Designing a minibinder against tRNA-specific adenosine deaminase

The target is tRNA-specific adenosine deaminase: MTDELFMHEALALAKKANENNEVPIGAVLVKENEIVGHGFNEPITLNDPTAHAEILALRNAAKRVGNYRLVDTTLYVTLEPCAMCVGAMIQARIKRLVFGAFDPRAGAVESVFQLLNEPRLNHRIVWTSGVIAEACAEPLKAFFRARR

The starting binder is: DFADIDWEKQDEVTAEVKAANAIAKLLLSSKSDEEAAARLKKEQGVQREKLKKAVARAEKSGDKKKAKSLKRSQSTTEELFEHIIALAEERAAQ

Backbone model:
């Protein structure tokens, strides 16, 4: 049940991105079953092409901990991470990734790329996909439908 | 100091994060899904009253931005409890 709990909180953050006319994606970073970082999508708001929910959650946690290495953490994100965010997770040394909706356009874990399966990388991240996937996909579908 | 600007927005969700962390503690310390559901319902009431008082205090002080943020946290926190209580009750009914 804790995976569903933290994904629901990431989804609540995604809804905040939607209120700012941002693509509705949210993320939380968890250590020892406690949220230590959180973020939601803000690239338009911040004029920053790297301001994805995952990046902001990792930065938030790293600043609070005082270390860019975020060992023994789990990142919860409502949409399958892109290649940039997978790279950031590897650099942060997170232990586990949990994501909700799949991203057939840019997903770098299962959909377009399988970057976490690369044996030559010196850090392994385990992952679980599809946690409350339909609930995570709904805000995304509504967001893009309203802007056709 | 770009990080200082970003942190102000991130901190507006602090009440929701605290609620999620409290729920996690209750789930992990419960002996059964039935116990978890009962404890979560009790904690939901505690958090509801706490946030209700925090909203009233912010409104009395005239801090409209804080009051608006707390009302949003109130709604989001209620939804979070509702989802997890429902899941615990479903699992207990198996």
């Amino acid at each position: 049940m804790t995976d569903e709990l933290f994904m629901h909180e990431a989804l609540a953050l995604a809804k905040k991105a939607n209120e700012n006319n941002e693509v509705p994606i949210g993320a939380v970073l968890v250590k020892e079953n406690e949220i230590v970082g959180h973020g939601f999508n803000e690239p338009i708001t911040l004029n920053d092409p790297t301001a994805h929910a995952e990046i902001l959650a990792l930065r938030n946690a790293a600043k609070r901990v005082g270390n860019y290495r975020l060992v023994d953490t789990t990142l919860y994100v409502t949409l399958e991470p892109c290649a940039m965010c997978v790279g950031a997770m590897i650099q942060a040394r997170i232990k586990r990734l949990v994501f909700g909706a799949f991203d057939p356009r840019a997903g770098a874990v299962e959909s377009v790329f399988q970057l976490l399966n690369e044996p030559r990388l010196n850090h392994r991240i385990v992952w679980t996909s599809g946690v409350i996937a339909e609930a995570c996909a709904e805000p995304l579908k509504a967001f893009f439908r309203a802007r056709r | 100091d770009f990080a200082d600007i970003d942190w102000e927005k991130q901190d507006e969700v602090t009440a929701e994060v605290k609620a999620a962390n409290a729920i996690a503690k209750l789930l992990l310390s419960s002996k059964s899904d039935e116990e978890a559901a009962a404890r979560l319902k009790k904690e939901q009431g505690v958090q509801r009253e706490k946030l209700k008082k925090a909203v009233a205090r912010a409104e009395k002080s005239g801090d409209k931005k804080k009051a608006k943020s707390l009302k949003r946290s109130q709604s989001t926190t209620e939804e979070l409890f509702e989802h997890i209580i429902a899941l615990a009750e479903e699992r207990a009914a198996q």

All structures and outcomes here are computed predictions, and none has been measured.

The first mutant makes two changes to the binder, I23M in helix 1 and H83N in helix 3. I23 rests against the target's L5, and H83 against the target's H8. Following these changes, the target is predicted to be bound better than by the starting design. M23 keeps the contact with L5, N83 adds a hydrogen bond to H8, and the binder's L27 now reaches the target's T2. An amide may suit the histidine ring, or flexible methionine may settle better against the leucine, but their effects are not separated here. This mutant becomes the incumbent, the best design so far and the base for further changes.

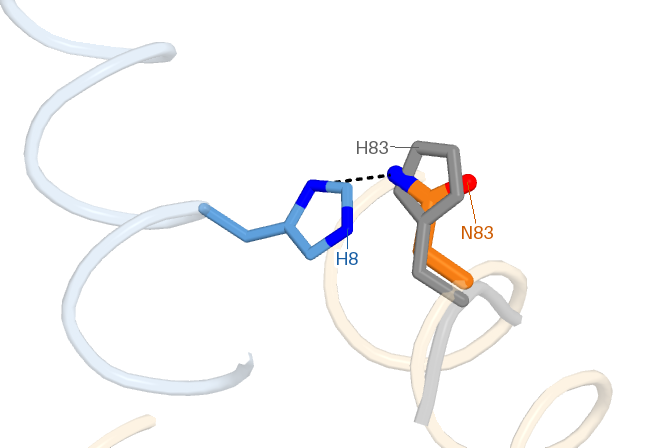
H83N beside the target's H8, with the old side chain in gray, the new one in orange and the target in blue. Throughout, dashed lines are the polar contacts of just the one model drawn; the description keeps to bonds found in a majority of the models.

Next, W7N in a binder loop is paired with E16F in helix 1. W7 has no lasting contact with the target, while E16 sits near a like charge, the target's E9. For this variant, the predicted strength of binding shrinks sharply. N7 also finds no partner, and F16 lies against the target's E9 and A12. Removing a repulsion looks attractive, so the contacts do not explain the loss. The incumbent stays.

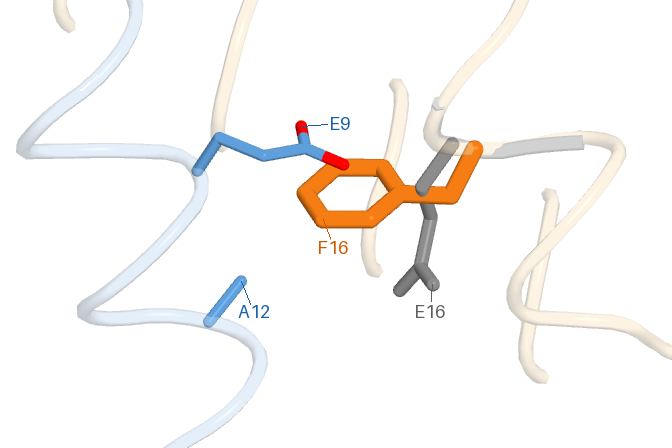
E16F with the target's E9 and A12.

A20V, K50R and I84M alter helices 1, 2 and 3, respectively. A20 touches the target's E9, K50 has no regular partner on the target, and I84 touches the target's L5. In the model, this form performs better than the incumbent. V20 meets the target's L5, F6 and I35 as well as E9, and M84 spreads across the target's M1, E4 and L5. R50 stays out of the interface, while the binder's V17 and L80 lose the target's H38 and L5, respectively. Fuller coverage of a hydrophobic patch is a likely reason for the gain. All three changes are carried forward.

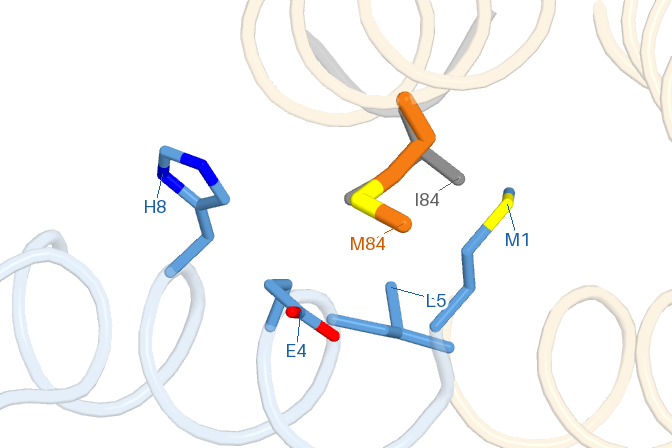
I84M with the target's M1, E4, L5 and H8.

V20L adds a carbon to the binder valine that sits among the target's L5, F6, E9 and I35. Per the model, binding moves steeply downward from the incumbent. The binder adopts a different pose, in which L20 touches the target's E9, I35 and H38 and leaves L5 and F6. The site probably has room for a compact branched side chain but cannot take leucine in the same arrangement. Valine is kept.

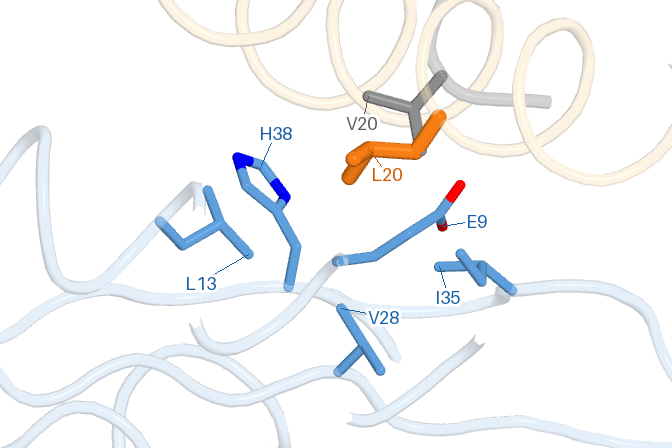
V20L with the target's E9, L13, V28, I35 and H38, the old binder overlaid on the new pose.

R91D reverses a charge near the end of helix 3, where the binder's arginine leans on the target's M1. At a quick look, the prediction is that it hurts binding. D91 only grazes M1, and the hydrogen bond from the binder's N83 to the target's H8 disappears. Aspartate is probably too short to cover the methionine as arginine's long stem does. The change is dropped.

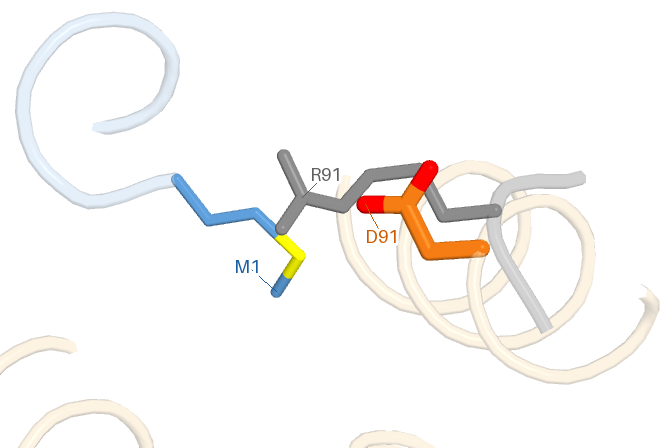
R91D with the target's M1.

V17M, V20M and L28G all fall in helix 1. On the target, V17 touches I35, V20 touches L5, F6, E9 and I35, and L28 covers T2 and N33. Following these changes, the target is expected to be bound far worse than by the incumbent. M17 reaches further, to the target's E9, L13 and H38, but M20 loses I35 and G28 holds no lasting contact. The hydrogen bond to the target's H8 also goes. The methionines may crowd the interface, while glycine removes a side chain and tends to loosen a helix. Any of these could be responsible, and none is kept.

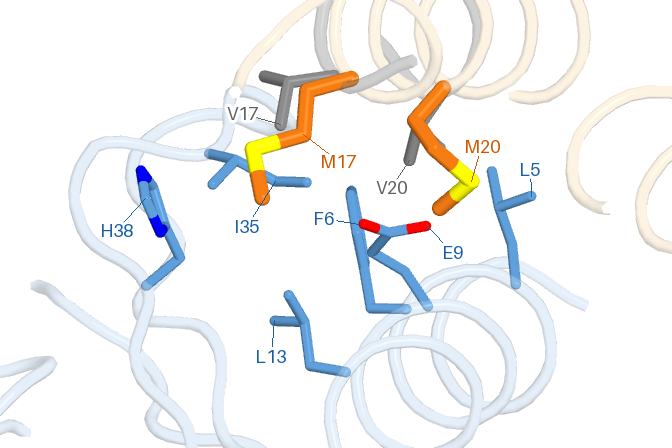
V20M and V17M with the target's L5, F6, E9, L13, I35 and H38.

Another mutant combines E16D and L27A in helix 1 with E79H in helix 3. E16 lies against the target's E9, L27 covers the target's M1, T2 and L5, and E79 forms a salt bridge with the target's K15. This form is computed to perform far worse than the incumbent. The pose shifts, leaving D16 against the target's H38, A27 with only L5, and H79 hydrogen bonded to the backbone of the target's A12. Lost hydrophobic cover and a lost charge pair plausibly outweigh the new bond. The incumbent stands.

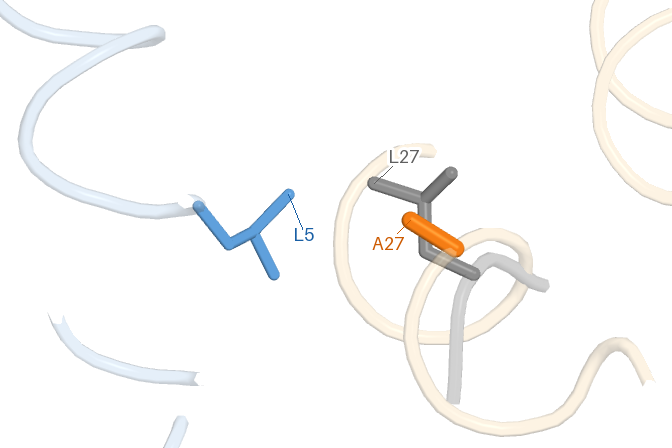
L27A with the target's L5, the old binder overlaid on the new pose.

Q10S in a loop comes with E16H in helix 1 and R72Y in helix 3. On the target, Q10 touches H38, E16 touches E9, and R72 lies against K16 while forming a salt bridge with E19. Modelled binding moves far below that of the incumbent. S10 lets go of the target, H16 hydrogen bonds to E9, and Y72 rests on K16 and E19 without the charge pairing. The binder also shifts, gaining some contacts but losing those of V17 with the target's I35 and the hydrogen bond from N83 to the target's H8. That displacement may cost more than relieving the like charges returns, and the changes are discarded.

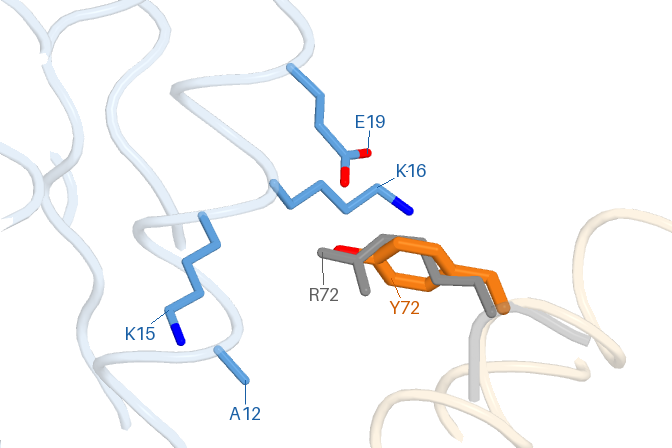
R72Y with the target's A12, K15, K16 and E19.

N21Y and A24L in helix 1 are tried with M84E in helix 3. N21 touches the target's E34 and hydrogen bonds to the backbone of its I35, A24 faces the target's F6, and M84 covers the target's M1, E4 and L5. In short, the set seems to hurt predicted binding badly. The model cannot place this binder reliably, so there are no new contacts to interpret. Extra bulk in helix 1 or an acid near the target's E4 could be at fault. The incumbent is unchanged.

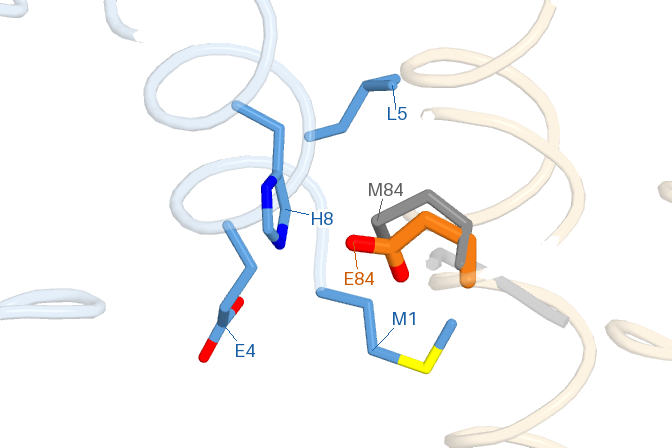
M84E with the target's M1, E4, L5 and H8, the mutant overlaid on the earlier design's pose.

F2W enlarges a binder loop residue that only brushes the target's R59. Following F2W, the target is predicted to be bound about as well as by the incumbent. W2 settles against the target's D48 and R59, but these lie outside the main site and apparently add little. F2 stays.

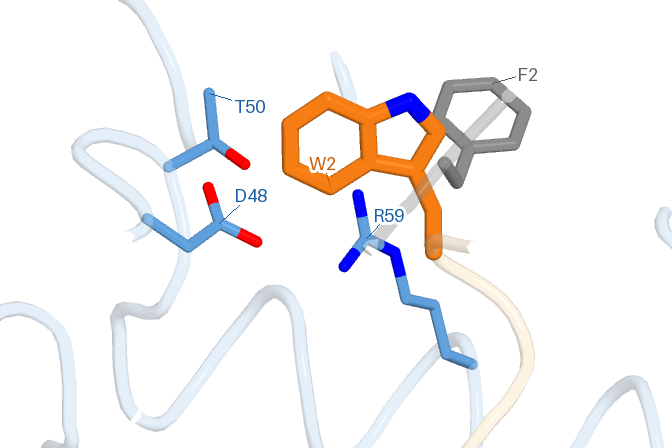
F2W with the target's D48, T50 and R59.

R72Q neutralizes the helix 3 arginine that lies by the target's K16 and pairs with its E19. For this variant, the computed strength of binding persists. Q72 makes only glancing contact with E19. An attraction and a repulsion vanish together and may roughly cancel. The incumbent keeps R72.

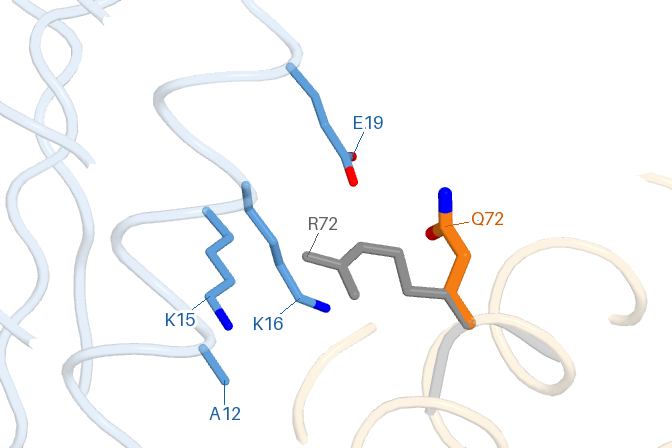
R72Q with the target's A12, K15, K16 and E19.

W7L trims a binder loop residue that, in the current incumbent, touches the target's K63. The W7L form performs on a par with the incumbent in the model. L7 has no lasting target contact, which suggests that the contact with K63 is dispensable. The change is not adopted.

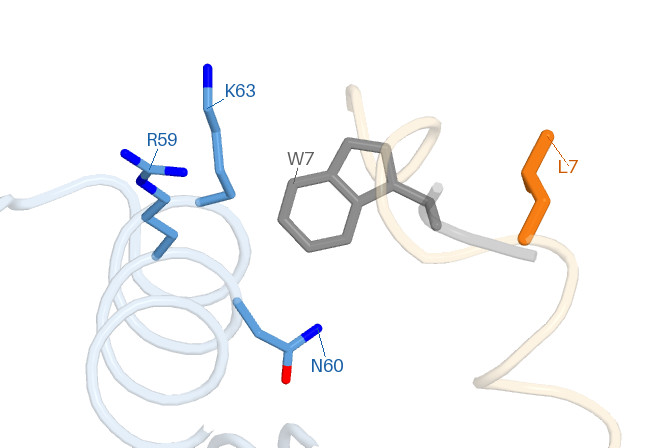
W7L with the target's R59, N60 and K63.

A19L enlarges a helix 1 alanine that makes no consistent contact with the target. Per the model, binding moves upward relative to the incumbent. L19 makes no such contact either, but the pose shifts and the binder's L27 loses the target's T2. The contacts do not explain the gain, though leucine might steady the binder's own fold. This mutant is the new incumbent.

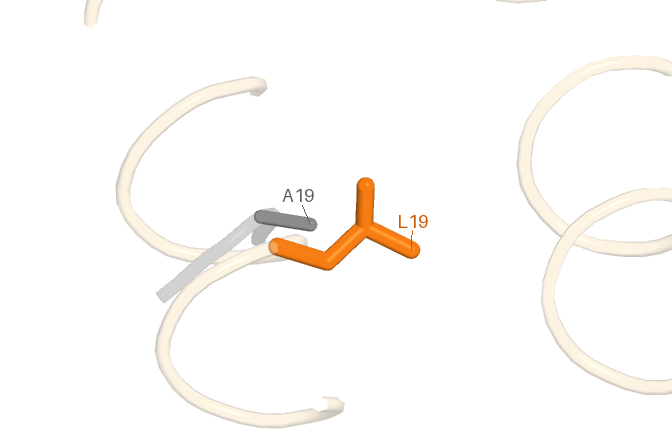
A19L, with no target residue near enough to draw.

M84R puts a positive charge in helix 3, where methionine covers the target's M1, E4 and L5. The quick reading is that it hurts predicted binding. R84 merely skims M1 and L5. Despite small additions elsewhere, the binder's L27 also loses those residues, and its L28 loses the target's T2. Even with the target's acidic E4 nearby, this spot seems to prefer a nonpolar side chain. M84 is kept.

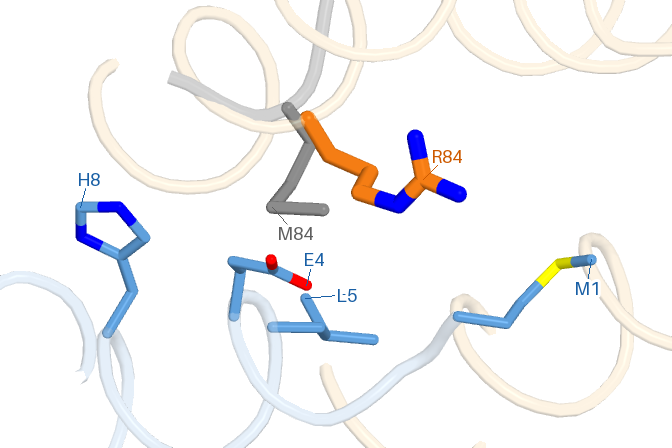
M84R with the target's M1, E4, L5 and H8.

V13I extends a helix 1 valine that touches the target's K16 and H38. Following V13I, the target is expected to be bound about as well as by the incumbent. I13 keeps those partners and adds the target's L13, so the position seems to tolerate an extra carbon without profiting from it. V13 remains.

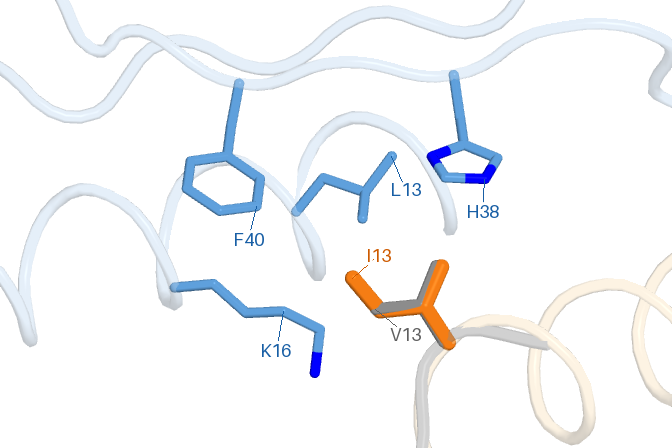
V13I with the target's L13, K16, H38 and F40.

R50K, N83H and M84I restore three of the binder's starting residues. R50 is outside the interface, N83 hydrogen bonds to the target's H8, and M84 covers the target's M1, E4 and L5. For this variant, the predicted strength of binding holds about level. K50 remains out of contact, H83 touches H8 without the hydrogen bond, and I84 keeps E4 and L5 but loses M1. This hints that I23M and A20V supplied much of the earlier gains, although neither is tested alone. The incumbent stays.

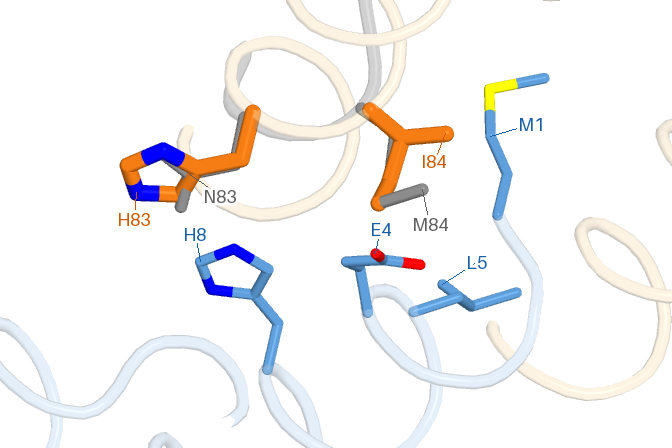
M84I and N83H with the target's M1, E4, L5 and H8.

The best design overall carries A19L, A20V, I23M, K50R, H83N and I84M. It is predicted to bind far better than the start, and its interface is modelled with confidence.

Its sequence is: DFADIDWEKQDEVTAEVKLVNAMAKLLLSSKSDEEAAARLKKEQGVQRERLKKAVARAEKSGDKKKAKSLKRSQSTTEELFENMIALAEERAAQ

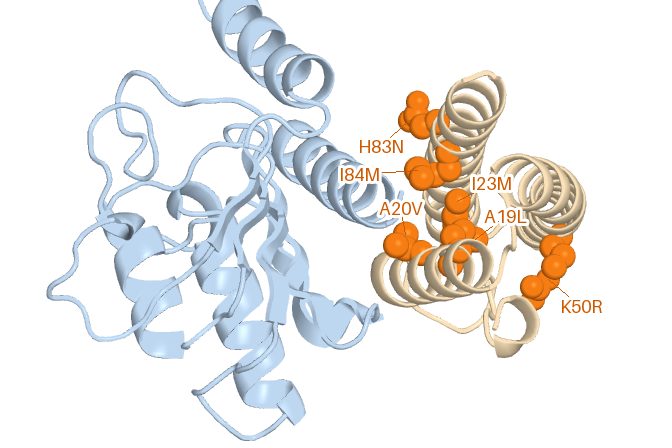
The whole final complex, with the target in pale blue, the binder in pale orange and the side chains that differ from the start as orange spheres.

The predictions favor a binder whose helices 1 and 3 cover the target's M1, L5, F6 and I35 with nonpolar side chains of fitting size. Binder position 20 does best with compact valine, and position 84 accepts methionine or isoleucine. Around them, the binder's V17, M23, A24, L27, L28, L87 and A88 complete the cover, and a long arginine at 91 is preferred to aspartate against the target's M1. Leucine at binder position 19 helps without a direct contact.

The favored design also keeps polar links from the binder's N21 to the backbone of the target's I35, from its E79 to the target's K15, and from its E12 and E16 to the target's K16, though none is tested in isolation. Binder positions 2, 7, 13, 72 and 83 show some latitude. The clearest things to avoid are leucine at 20, arginine at 84 and aspartate at 91. On the weaker evidence of combined changes, the predictions also argue against replacing the binder's E16, enlarging positions 21 and 24, placing an acid at 84, or shortening the leucines at 27 and 28.